A nanobody against a short-chain dehydrogenase from Actinomycetes

The binder covers a patch of this short-chain dehydrogenase where two loops meet the ends of two helices. The surface mixes charged side chains with a proline, glycines, a leucine and a tryptophan.

Target: MSRLEDTSDDDWNFQMNVNAFGVFACLRALIPRVRPGGAFVVVDSVGGLSGAPFLSAYCASKFAVTGLIESVTPELAQRGIRINAVCPMYVRTPMESRELEWEAALTGQSPEDVFAGYVRGTPLGRVAEPEEIAASVWHLLSDESRYTTGSMLVVSGGAHLGPAL

Starting nanobody: EVQLVESGGGLVQAGGSLRLSCAASGFTSPIHVMTWYRQAPGKEREWVAAITKFGDTYYADSVKGRFTISRDNSKNTVYLQMNSLKPEDTAVYYCNVEERYDPIYSEDYWGQGTQVTVSS

Numbering is sequential along each chain. On the target, the loops supply R35, P36, G37, G80, S142, D143 and R146, and the helices supply A77, Q78, R79, W138 and L141. All structures and changes in binding come from a model's assessment of predicted interfaces, and none is measured. Every replacement is in the binder, and each step is made on the running best and compared with it.

The first step is H32R in CDR1, where the histidine hydrogen-bonds to the target's G37 backbone and to D143. This binder is predicted to outperform the starting design and becomes the running best. The arginine keeps the backbone bond and lies against D143, forming a salt bridge, while the binder's K53 loses its own bridge to that aspartate. A long, positive side chain that serves both sites probably explains the gain.

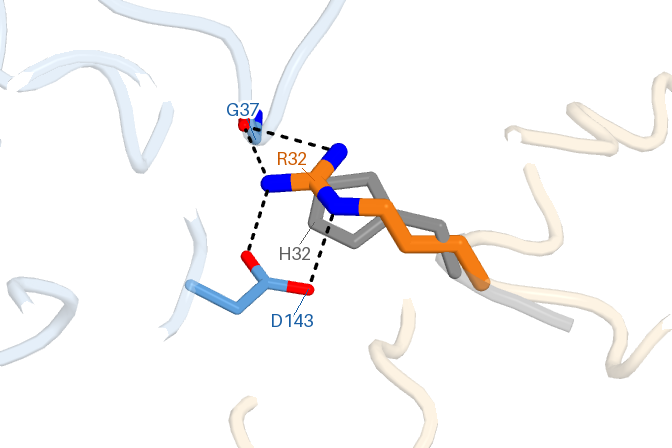
H32R beside the target's G37 and D143, with the old side chain gray, the new one orange and target residues blue. Only one of the repeated predictions is pictured each time, with dashes for its possible hydrogen bonds; some don't hold up in repeat predictions, and the text doesn't count them.

Next comes F54Q in CDR2, where the phenylalanine rests against the target's D143 and R146. Honestly, the mutant looks like a step backward in predicted binding. Glutamine only grazes those residues, which suggests that a broad ring suits this spot better than a flexible polar chain.

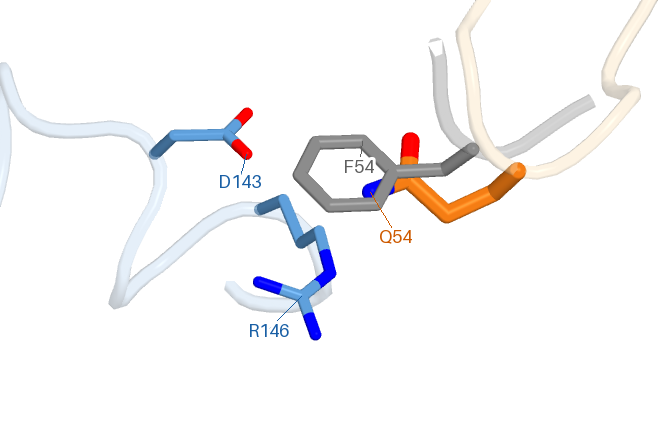
F54Q with the target's D143 and R146.

The following step combines F54Q with D102V and I104S, replacing the ring over the target's D143 and R146 and two CDR3 residues that touch its W138. In a word, the prediction is worse, and by a large margin. The model cannot place this binder with confidence. Since F54Q alone costs less, the CDR3 replacements probably add to the damage, but their shares cannot be separated.

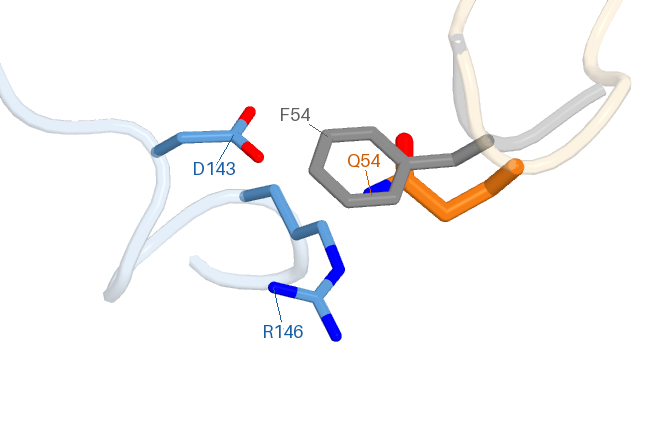
F54Q, one of the three replacements, with the target's D143 and R146.

R32Y, Y58W and I104F are tried together. The arginine holds the target's G37 and D143, the CDR2 tyrosine lies on R79 and G80, and the isoleucine meets W138. This binder is predicted to underperform the running best by a wide margin. W58 adds a hydrogen bond to the target's A77 backbone and F104 reaches L141. Y32, however, merely leans on D143 and R146, without the salt bridge or the G37 bond, and the binder's F54 loses contact with D143. Those polar losses may outweigh the additions, though no replacement is isolated.

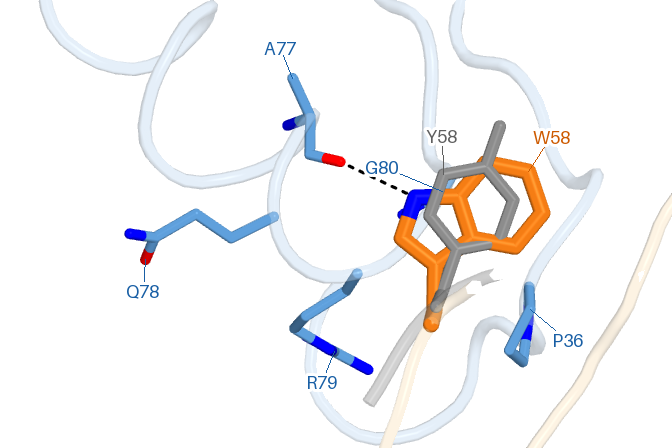
Y58W with the target's P36, A77, Q78, R79 and G80.

A50I enlarges a CDR2 alanine that sits against the target's P36. Honestly, the model makes this mutant look like a step backward. Isoleucine touches both P36 and R79, but the binder's framework residue W47 trades P36 for Q78, and its Y58 loses R79. The extra bulk seems to displace well-seated neighbors.

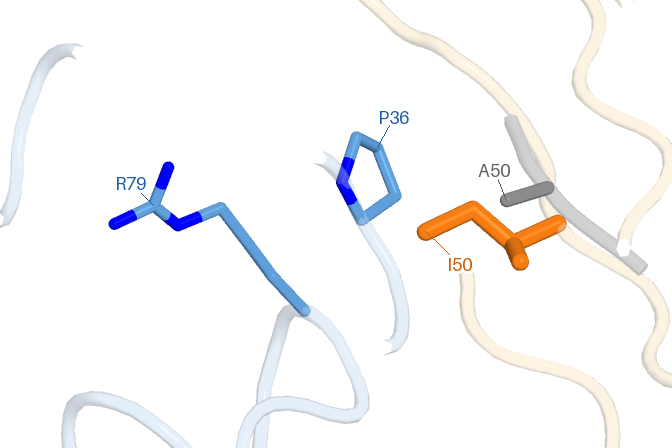
A50I with the target's P36 and R79.

Another step joins R32S, F54L and I104F. The old residues engage the target's G37 and D143, its D143 and R146, and its W138, respectively. Summed up briefly, predicted binding is far worse, and no reliable arrangement of the complex emerges. Losing both the charge and the ring around D143 is a plausible cause, but F104 could also contribute.

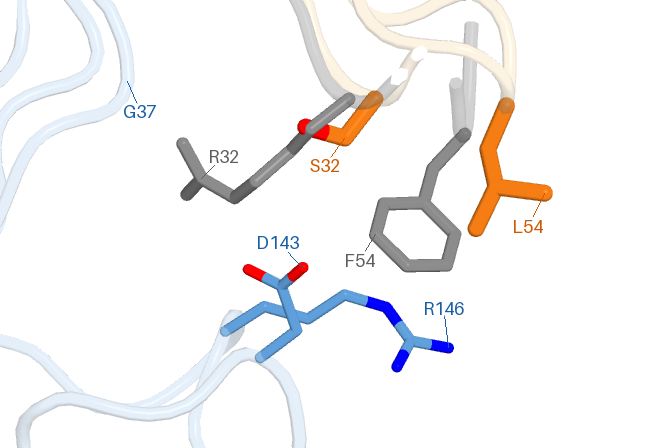
F54L and R32S with the target's G37, D143 and R146, the variant laid onto the earlier design's pose.

Y58V replaces the tyrosine that covers the target's R79 and G80. This binder is expected to bind far less well than the running best. Its placement is too uncertain to read contacts from. Valine is probably too short to cover the arginine and the exposed backbone at the glycine as a flat ring can.

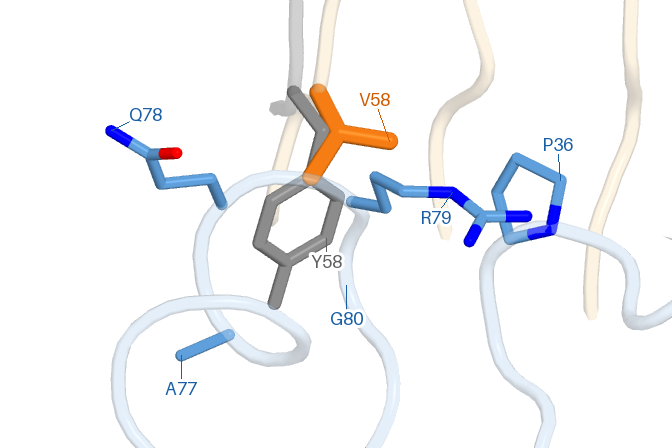
Y58V with the target's P36, A77, Q78, R79 and G80.

F54Y adds a hydroxyl to the ring lying on the target's D143 and R146. Honestly, the predicted result looks like a wash, and the running best keeps its phenylalanine. Tyrosine stays on R146 but leaves D143. An aromatic face against the arginine may be enough to hold the level.

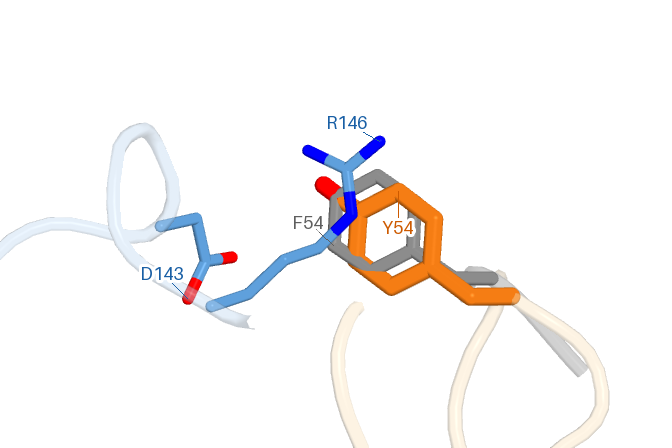
F54Y with the target's D143 and R146.

A50L returns to the alanine against the target's P36. If I had to sum up the prediction in a word, it would be worse. Leucine keeps the proline contact, and the binder's N96 gains a hydrogen bond to the target's R35, so the contacts do not explain the decline. Together with A50I, it suggests that there is little room here.

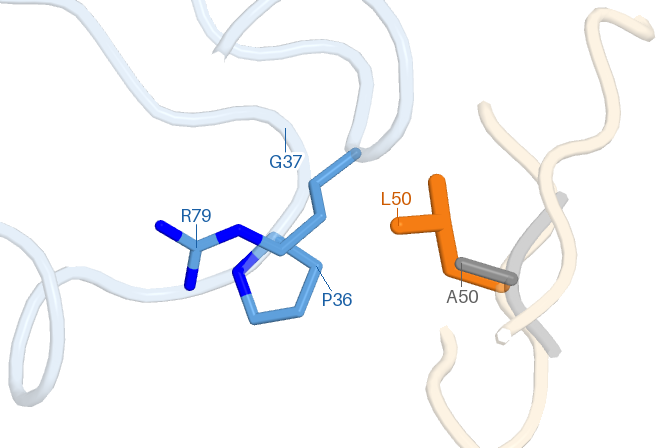
A50L with the target's P36, G37 and R79.

Y58N, R100M and D108L come as a set. The tyrosine covers the target's R79 and G80, while in CDR3 the arginine skims L141 and the aspartate forms a salt bridge with R35. This binder falls far short of the running best in predicted binding, and the model finds no convincing way to dock it. Removing the ring at 58 echoes Y58V, but the two lost charges may matter too.

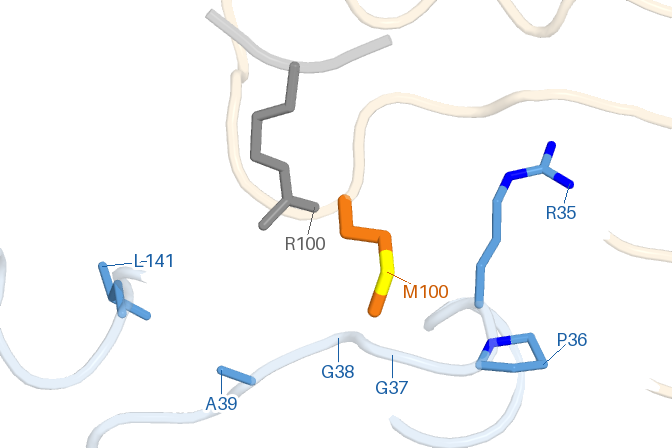
R100M with the target's R35, P36, G37, G38, A39 and L141, the variant laid onto the earlier design's pose.

P103Y changes the CDR3 proline nestled against the target's W138, L141 and S142. Honestly, this mutant looks like a setback in the prediction. Of those residues, tyrosine retains only W138, and a hydrogen bond gained between the binder's N96 and the target's R35 does not compensate. Proline probably fits the recess compactly while also stiffening the loop.

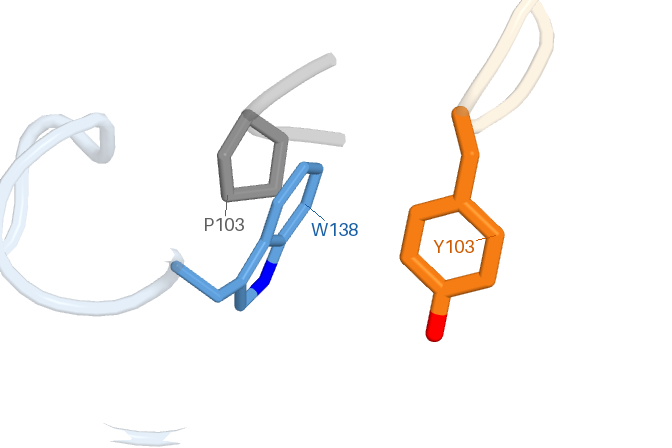
P103Y with the target's W138, the old binder laid onto the new pose.

K53R swaps a CDR2 lysine that now only brushes the target's D143. In a word, the computed effect is neutral, and the lysine stays. Arginine is just as marginal a contact. In the binder's CDR3, I104 gains the target's L141 as P103 loses it, and Y105 reaches W138. With R32 already paired to D143, position 53 seems to have little to add.

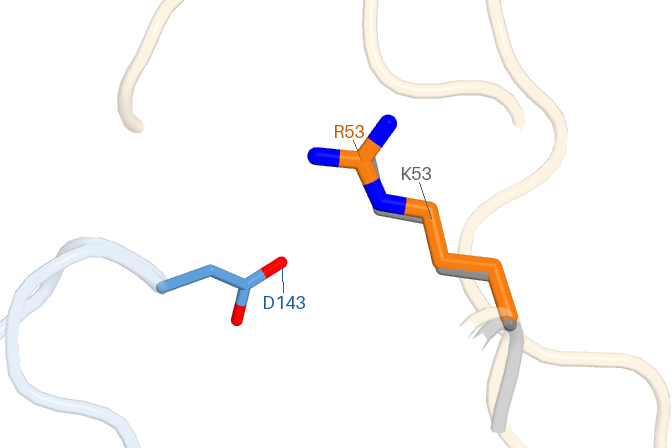
K53R with the target's D143.

D102Y replaces the aspartate that touches the target's W138. This binder is predicted to underperform the running best severely. With no trustworthy complex, there are no new contacts to explain why. A bulky ring may crowd the tryptophan or disturb the turn of the binder's loop.

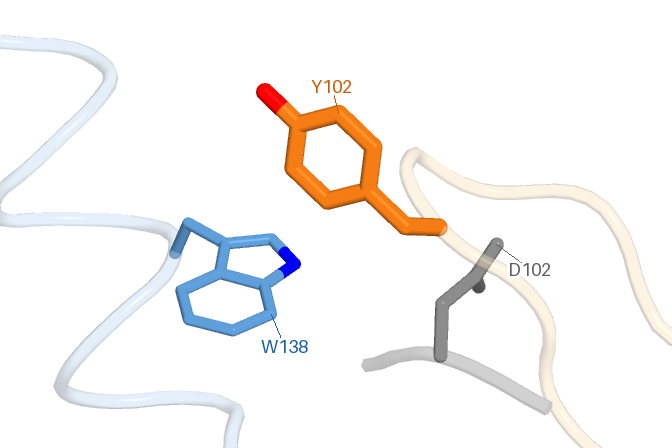
D102Y with the target's W138.

T35N alters a binder threonine at the end of CDR1 that lightly touches the target's P36. Honestly, the modelled mutant looks like a step backward. Asparagine touches the proline just as lightly, and the binder's R32 settles against the target's G37, so the contacts offer no clear reason. Threonine's branched shape may better suit this strand position.

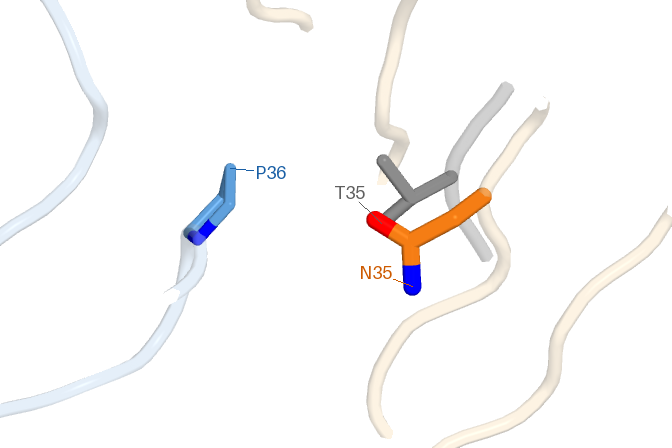
T35N with the target's P36.

F54W again changes the phenylalanine against the target's D143 and R146. If I had to give the prediction one word, it would be better, and this design becomes the running best. Tryptophan keeps both contacts, while the binder's R100 gains a hydrogen bond to the target's L141 backbone and a salt bridge with D143. The wider ring probably covers the charged pair more fully, and the R100 contacts may help.

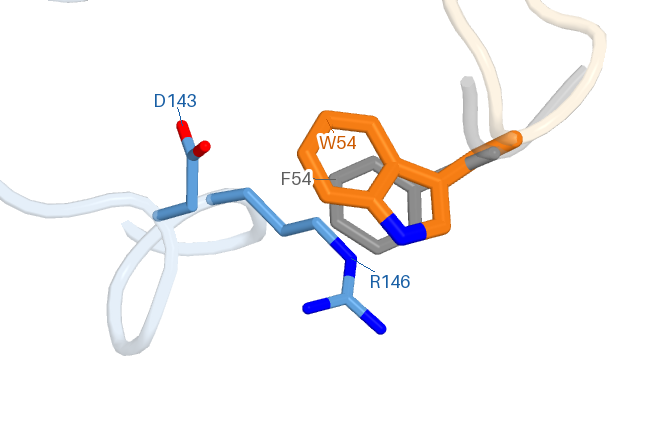
F54W with the target's D143 and R146.

D102N, I104V and D108Y arrive together in CDR3. The first two old residues touch the target's W138, and the third forms a salt bridge with its R35. This binder is predicted to outperform the running best and takes its place. N102 and V104 remain on W138, Y108 lies against R35 without a salt bridge, and the binder's R100 loses its bridge to D143. A ring against the arginine and less negative charge in the loop may both help, but no single replacement can be credited.

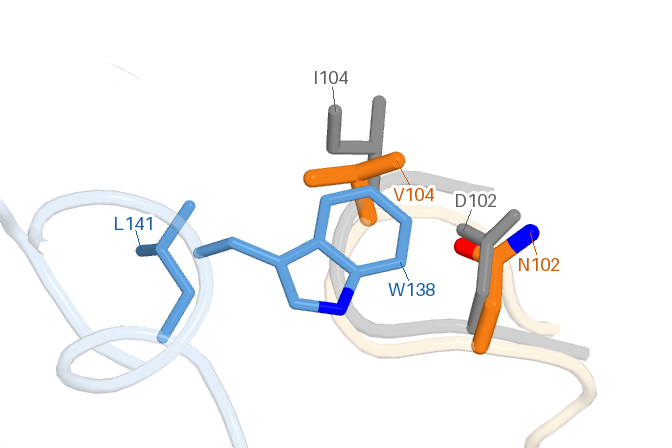
I104V and D102N with the target's W138 and L141.

The best design overall carries H32R, F54W, D102N, I104V and D108Y. Its interface is modelled with confidence, and its predicted binding is far better than that of the start.

Final nanobody: EVQLVESGGGLVQAGGSLRLSCAASGFTSPIRVMTWYRQAPGKEREWVAAITKWGDTYYADSVKGRFTISRDNSKNTVYLQMNSLKPEDTAVYYCNVEERYNPVYSEYYWGQGTQVTVSS

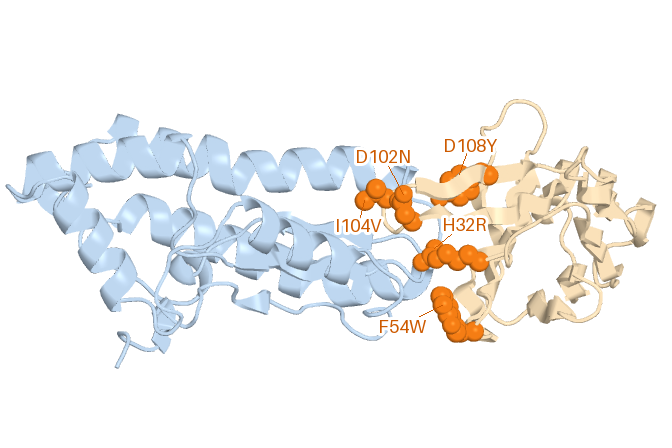
The whole final complex, with the target pale blue, the binder pale orange and side chains that differ from the start as orange spheres.

The predictions favor a binder that meets the target's D143 and G37 backbone with an arginine at position 32 and covers D143 and R146 with a large aromatic at 54. Tryptophan does best there, tyrosine matches phenylalanine, and glutamine falls behind. They also favor keeping the binder's Y58 over the target's R79 and G80. Around the target's P36, they prefer the original alanine at 50 and threonine at 35, alongside the binder's W47.

Against the target's W138, the predictions favor compact side chains, with proline at 103 also reaching L141 and S142. Asparagine at 102, valine at 104 and a tyrosine at 108 facing the target's R35 are supported only as a set, though that set suggests a salt bridge to R35 is dispensable. The changes to avoid, on these predictions, are extra bulk at 50, tyrosine at 102 or 103, and a small side chain at 58. Every combination that removes the arginine at 32 also fares much worse in the model.